A nanobody against a DUF4183 domain-containing protein from Bacillus paramycoides

The starting design was a nanobody (VHH) that sat with CDR2, CDR3 and part of its framework against a DUF4183 domain-containing protein from Bacillus paramycoides. Every structure and binding outcome described here was computed rather than measured.

Target sequence: MPKKISNELYYAISNGIQVTYTNEDKLDLYQSVNIHSPDRVSYINLFINGLLQSPNSYKVEEWQLSLITNLAPKKGTLIILQFITLL

Starting nanobody: QVQLVESGGGLVQAGGSLRLSCTASGYTLSGVSLAWYRQAPGKERELVAAIASDGKPNYADSVKGRFTISRDNTKNTVSLQMDSLKPEDTAVYYCNARDYRGNRRYSLDFWGQGTQVTVSS

Modelled complex:
């Protein structure tokens, strides 16, 4: 039988420059959640322009996402951080 | 053995200020994520302020503009300056250090014993 699964999404839009995202960058329009620390959830996935990112390409900390890249995503690119918790 | 020791708590009147300090022994705090949590009686522990490994601070909405988190890697400390204190800030405040070890599934997670902050009306 299926267990309960929580799926919460943080959304942001790239400004073409930033590689660090915080709760201040959250898109309020989508009812997005704050950035959770990794130890409070079961899984974290990052999507940039709909493409799942390698875990080696980013770091998630207390209320902060840091992209490990020399090139910020293009201005207007959708950033989605997915938090999955098995309940 | 890793220890986090908080200091600076106490009783203060509303509108006053306190500065909490947390010093680590047995572990170097540079490059790790640091935070202050608080827990009031009968409530869940809540994140108040965090300072990322790159030094960028983040705050709960309830304390923005009043609290300032900072780190001093040479003294192996994290501090919380609390200004314009309100009775609702009354809680036990806990220092926390997390080393995520390159975004692994688990982290090394260290907690202090807590320090009481009481804000009287």
């Amino acid at each position: 039988m299926p267990k309960k699964i929580s799926n919460e999404l943080y959304y942001a839009i790239s400004n073409g420059i930033q590689v660090t995202y915080t709760n201040e960058d959250k898109l309020d329009l989508y009812q997005s959640v704050n950035i959770h620390s990794p130890d409070r959830v079961s899984y974290i996935n990052l999507f940039i322009n709909g493409l799942l990112q390698s875990p080696n390409s980013y770091k998630v900390e207390e209320w902060q996402l840091s992209l490990i890249t020399n090139l910020a995503p293009k201005k207007g690119t959708l950033i989605i951080l997915q938090f999955i918790t098995l309940l | 053995q890793v220890q986090l020791v908080e200091s600076g708590g106490g009783l203060v009147q509303a509108g006053g200020s306190l500065r909490l300090s947390c010093t680590a022994s047995g572990y170097t705090l540079s490059g790790v994520s640091l935070a202050w949590y608080r827990q009031a009686p009968g409530k869940e522990r809540e994140l108040v302020a965090a300072i990322a490994s790159d030094g960028k601070p983040n705050y709960a909405d309830s304390v923005k503009g009043r609290f300032t988190i900072s780190r001093d890697n040479t003294k192996n400390t994290v501090s919380l300056q609390m200004d314009s204190l309100k009775p609702e800030d009354t809680a036990v405040y806990y220092c926390n250090a997390r080393d995520y070890r390159g975004n692994r599934r688990y982290s090394l997670d260290f907690w202090g014993q807590g320090t009481q902050v009481t804000v009287s009306s």

Numbering runs sequentially along each chain and follows no antibody scheme. In CDR2, S53 hydrogen-bonded to target K59 and E61, and D54 to target Q64, while K56 and N58 lay against the patch around target T22. In CDR3, R98 formed salt bridges with target D39 and E62, and Y100 rested on target P38 and E61 while hydrogen-bonding to E62. Framework L47 covered target E62 and W63, and the binder's K64 paired with target E24. Binder D61 and D109 sat near like charges, target E24 and D39 respectively.

Each round below was built on and compared with the incumbent, the best design up to that point. All substitutions were in the nanobody.

1. D54E, Y100G and S107G together were predicted to be deleterious. The variant had no reliable pose, so its contacts could not be read. Glycine removed the CDR3 ring that had lain on target P38 and E61, along with its hydrogen bond to E62. That seemed a likelier cost than changing S107, which had no stable contact, although lengthening D54 may also have disturbed its bond to target Q64.

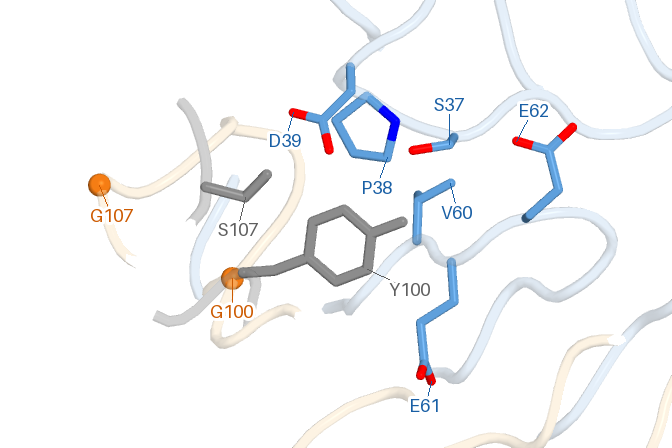
Y100G and S107G near target P38, D39, E61 and E62, with old side chains in gray, new ones in orange and target residues in blue. These views use one predicted model apiece and draw its polar contacts as dashes; some don't hold up in repeat predictions, and the text doesn't count them.

2. With S33G and Y100R, the nanobody was predicted to bind worse and could not be placed with confidence. S33 in CDR1 had only grazed target E61 and E62. Arginine might seem a natural partner for those acids, but its flexible chain may have been a poor substitute for the flat ring of Y100.

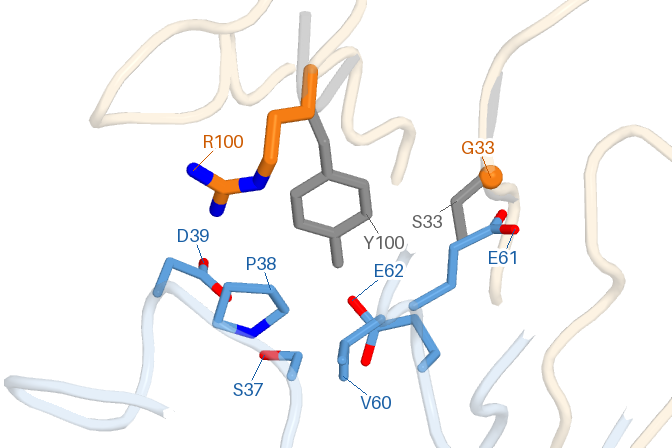
Y100R and S33G, with the variant laid onto the earlier design's pose, near target P38, E61 and E62.

3. D54Q with N58L gave a poorer predicted binder, with no dependable pose. D54 had hydrogen-bonded to target Q64, and N58 had rested against target T22 and W63. Leucine kept roughly the size of asparagine but lacked its amide, which may have mattered among these partly polar neighbours. The two CDR2 effects could not be separated.

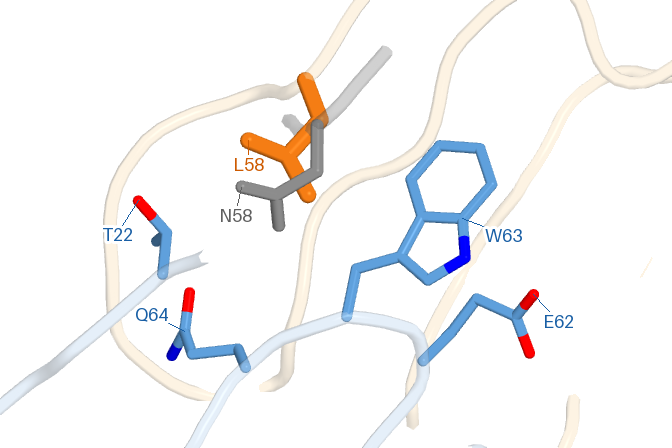
N58L beside target T22, W63 and Q64.

4. The combination of S33K, A50R and A52D was predicted to be deleterious, and the docking became uncertain. All three original residues were small and lightly touched the target around E61, E62 and Q64. Lysine and arginine complemented the local charge but may not have had room, while aspartate added negative charge near target E61.

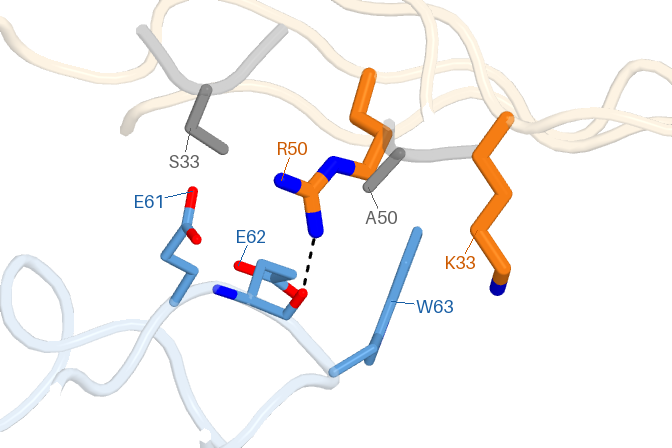
A50R and S33K beside target E61, E62 and W63.

5. A52S, R98K and Y106A were predicted to be strongly beneficial. In CDR2, S52 made a hydrogen bond to target Q64, which alanine had only brushed. K98 kept the salt bridge to target E62 and still lay against D39, though no longer in a salt bridge with it. A106 lightly touched target D39, where the tyrosine had made no steady contact, and binder D54 now sat near the like charge of target E61. The new hydrogen bond and a less bulky CDR3 were plausible contributors, but neither was isolated. All three substitutions were carried forward.

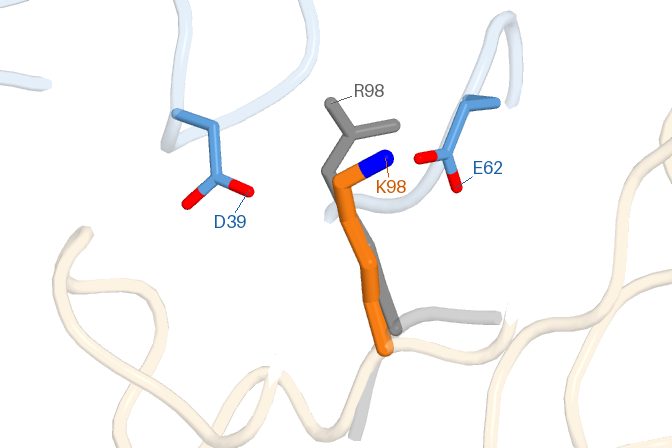
R98K with target D39 and E62.

6. K56L, Y100F, G102N and D109R produced a much poorer predicted binder that lacked a trustworthy pose. Phenylalanine kept the ring at position 100 but dropped the hydroxyl suited to bonding with target E62. K56 had packed against target T20, T22 and Q64, and G102 had skimmed target P55. Reversing the charge of D109 near target D39 looked sensible electrostatically, but any benefit was hidden in this combination.

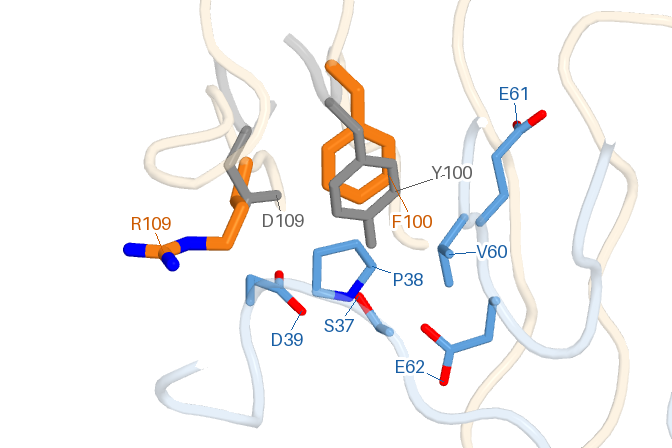
Y100F and D109R near target P38, D39, E61 and E62.

7. After G31I, S52Y, Y59V and G102D, the design was predicted to bind far worse, and no convincing complex emerged. Binder G31, Y59 and G102 had made only glancing contact with target K59, W63 and P55 respectively. S52 had hydrogen-bonded to target Q64, and a tyrosine may have been too large for that spot. Replacing two glycines could also have restricted the loops.

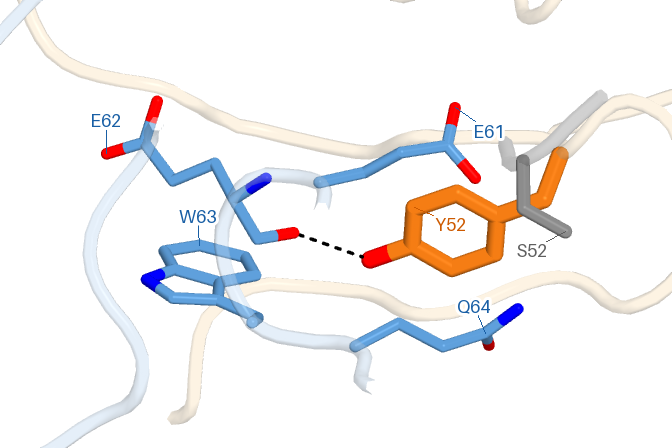
S52Y beside target E61, W63 and Q64.

8. D54L and K56Y made a better predicted binder. L54 gave up the hydrogen bond to target Q64 and only brushed S66, but it also removed a negative charge next to target E61. Y56 lay against target T20 and Q64, without the lysine's contact with T22. Binder S52 lost its bond to Q64 too, so relief of repulsion or better packing by the ring may have outweighed the lost hydrogen bonds. Both substitutions joined the incumbent.

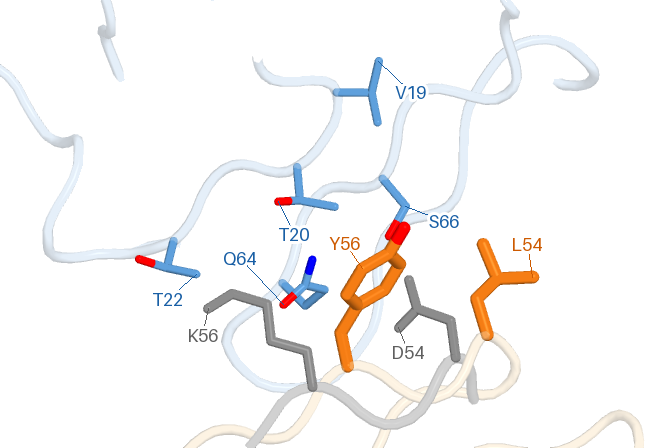
K56Y and D54L near target T20, T22, Q64 and S66.

9. S33D with Y100W was predicted to be strongly deleterious, leaving the binding mode unresolved. In the incumbent, S33 hydrogen-bonded to target E61, so aspartate would have set one acid against another. Y100 bonded to target S37 and E62 and packed against P38, D39 and E61. Tryptophan was aromatic too, but its larger ring and missing hydroxyl may not have suited that arrangement.

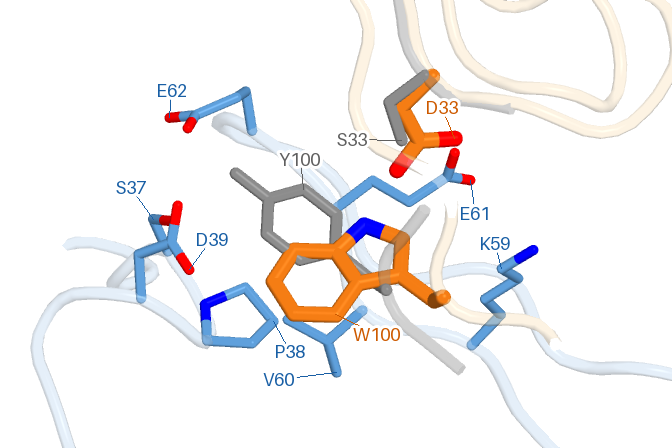
Y100W and S33D, with the variant laid onto the earlier design's pose, near target S37, P38, E61 and E62.

10. The variant carrying A50H, L54M and Y100N was predicted to bind much worse and had no credible pose. A50 had packed against target E62, where histidine may have been crowded. Asparagine could still form hydrogen bonds, but probably lacked the reach and surface of Y100. L54 had made only slight contact with target S66, making methionine a less obvious cause.

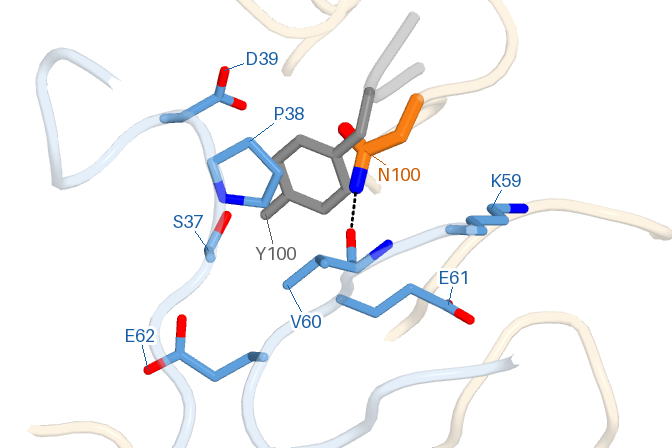
Y100N among target S37, P38, D39, E61 and E62.

11. S33V and Y56R were predicted to be deleterious. V33 packed against target E61 and E62, replacing the serine's hydrogen bond to E61 with a nonpolar group next to two acids. R56 kept contact with target Q64 but lost T20. Binder S52 regained its bond to Q64 and framework A60 settled against target W63, but these gains apparently did not compensate.

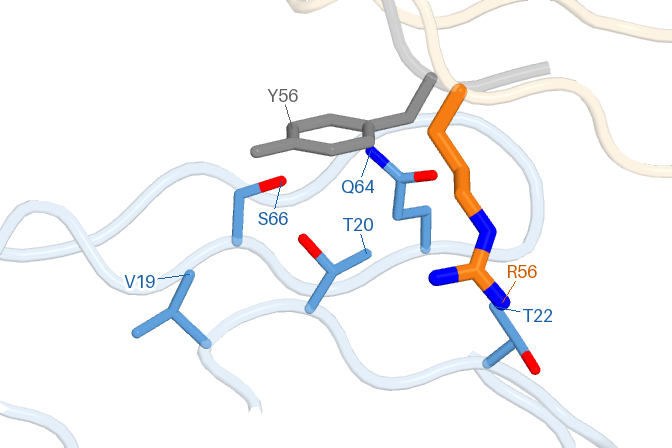
Y56R near target T20 and Q64.

12. N103S, R104L and A106K in CDR3 yielded a poorer predicted binder. N103 had hydrogen-bonded to the backbone of target P55, V60 and Y58, whereas the shorter serine held no stable contact. L104 packed against target P55 and Y58, where the arginine had only grazed P38 and Y43. K106 lay against target D39, but the backbone hydrogen bond made by A106 was gone. Binder A60 gained packing on target W63, while Y100 and R105 lost theirs on target D39, and A50 on target E62. Trading backbone hydrogen bonds for packing seemed a poor exchange here.

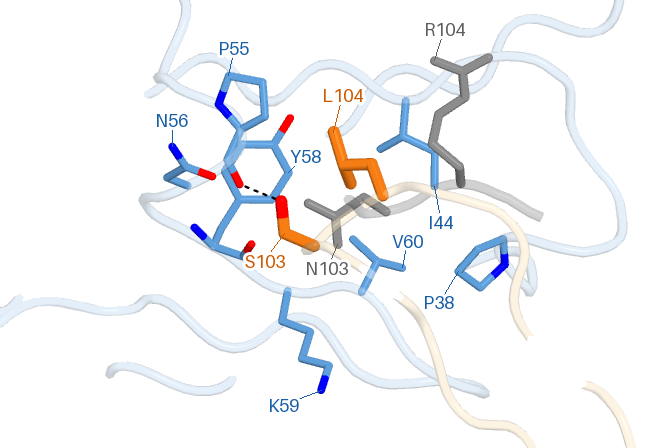
N103S and R104L near target P55, Y58, K59 and V60.

13. With G31N, R101Y, L108D and D109S, the design was predicted to bind better. Y101 hydrogen-bonded to target N56, where arginine had found no steady partner, and S109 removed the acid beside target D39. N31, D108 and S109 themselves made no lasting contact. Binder Y100 gained a hydrogen bond to target D39, S52 recovered its bond to target Q64, and A60 packed against target W63. N103, meanwhile, lost its bonds to the backbone of target P55 and Y58 and its packing on K59. The new bonds and reduced repulsion could each have helped, and all four substitutions were kept.

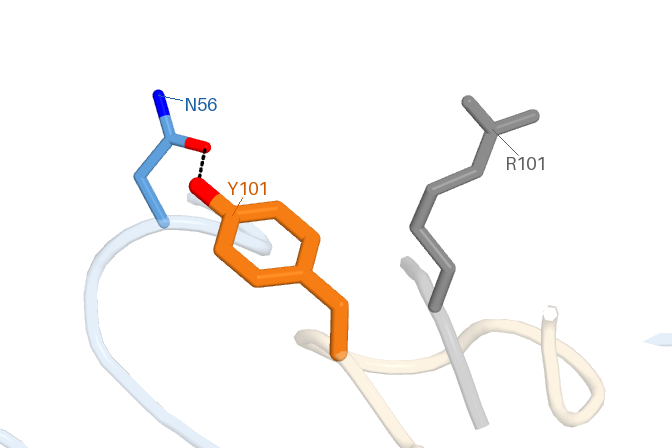
R101Y with target N56.

14. S52I, S53G, Y101F and G102Y were predicted to be strongly deleterious, and no pose could be trusted. The first three removed hydroxyls from residues that had hydrogen-bonded to the target: S52 to Q64, S53 to K59 and E61, and Y101 to N56. G102 had made a backbone-to-backbone bond with target V60, a close approach that a bulky side chain may have blocked.

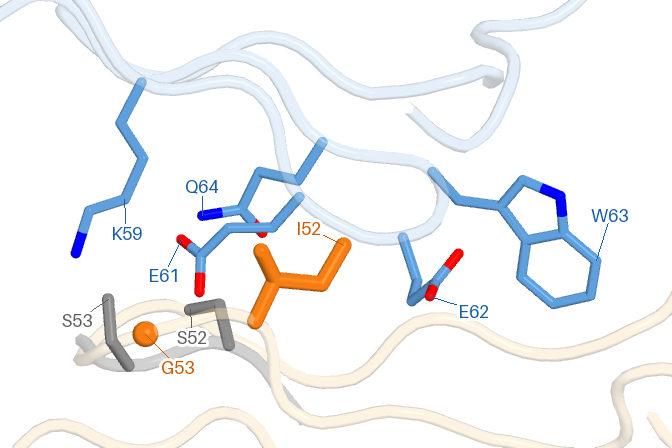
S52I and S53G, with the variant laid onto the earlier design's pose, near target K59, E61 and Q64.

15. S52G, L54A and R105Y left a far poorer predicted binder. G52 could not keep the hydrogen bond to target Q64, and binder Y56 lost its packing there as well. A54 just touched target E61 instead of S66. R105 had rested on target D39 and bonded to the V41 backbone, whereas tyrosine packed against target Y43. New packing by binder S33, N58 and K64, on target E61, T22 and E24 respectively, apparently could not offset the weakened hold of both loops.

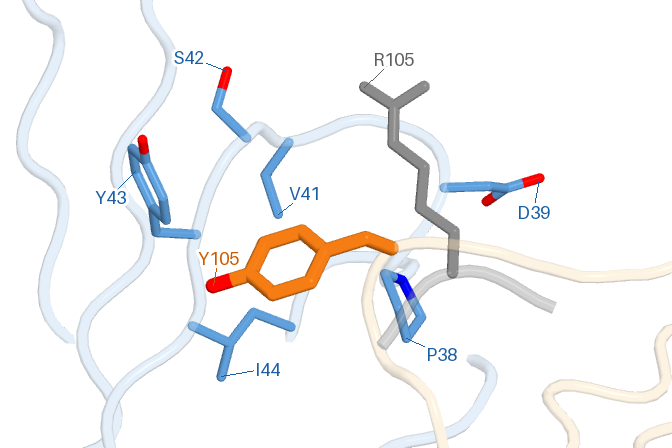
R105Y near target D39, V41 and Y43.

16. With Y100N, G102W and N103F, the nanobody was predicted to bind much worse, with no well-defined placement. Y100 had hydrogen-bonded to target S37, D39 and E62, and G102 to the backbone of target V60. N103 had by then shifted to bond with the backbone of target I44, which a phenylalanine side chain could not do. The changes probably undermined this whole stretch of CDR3.

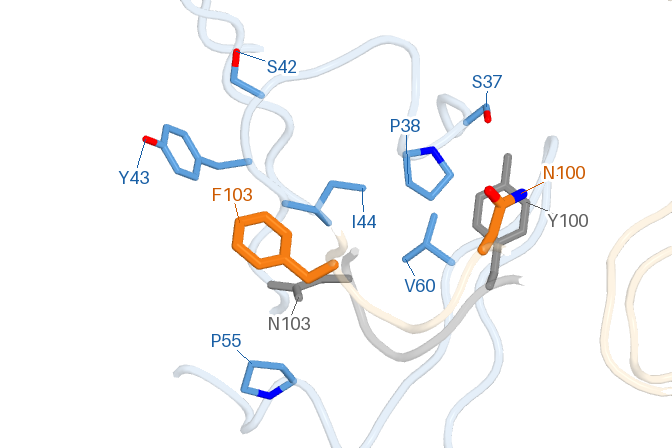
Y100N and N103F near target S37, P38, I44, P55 and V60.

The best design was the incumbent from round 13. It combined G31N, A52S, D54L, K56Y, R98K, R101Y, Y106A, L108D and D109S, had a confidently modelled interface, and was predicted to bind far better than the starting design.

Final nanobody: QVQLVESGGGLVQAGGSLRLSCTASGYTLSNVSLAWYRQAPGKERELVAAISSLGYPNYADSVKGRFTISRDNTKNTVSLQMDSLKPEDTAVYYCNAKDYYGNRRASDSFWGQGTQVTVSS

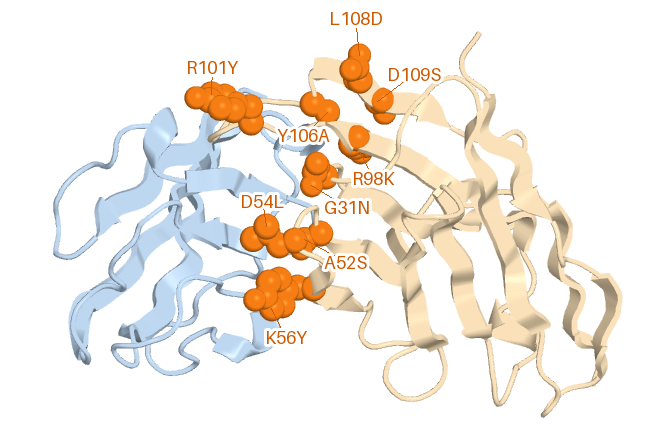
The whole final complex, with the target in pale blue, the binder in pale orange and the side chains that differ from the start as orange spheres.

Since substitutions were always made in groups, the preferences at individual positions remain inferences. The predictions favored a CDR3 that met the acidic patch of target D39 and E62 with hydrogen bonds and positive charge. In the final model, K98 formed salt bridges with both acids, while Y100 bonded to both and to target S37 and packed against P38 and E61. Every variant that replaced Y100 lost its reliable pose. Around it, the favored residues were a tyrosine at 101 for target N56, a glycine at 102 for the target V60 backbone, an asparagine at 103 for the target I44 backbone, an arginine at 105 for target D39 and V41, and an alanine at 106 whose backbone bonded to target D39.

Along the target strand from K59 to Q64, the predictions favored small side chains: serines at binder 33, 52 and 53 for hydrogen bonding, and alanine at 50. Leucine at 54 and tyrosine at 56 suited the edge near target T20 and S66. Binder L47, N58 and A60 covered target W63, with framework Y37 bonding to target E62 and K64 pairing with target E24. The predictions disfavored acids facing target D39 or E61, added bulk at binder 33, 50, 52 or 102, and trading the hydrogen bonds of N103 and R105 for hydrophobic contact.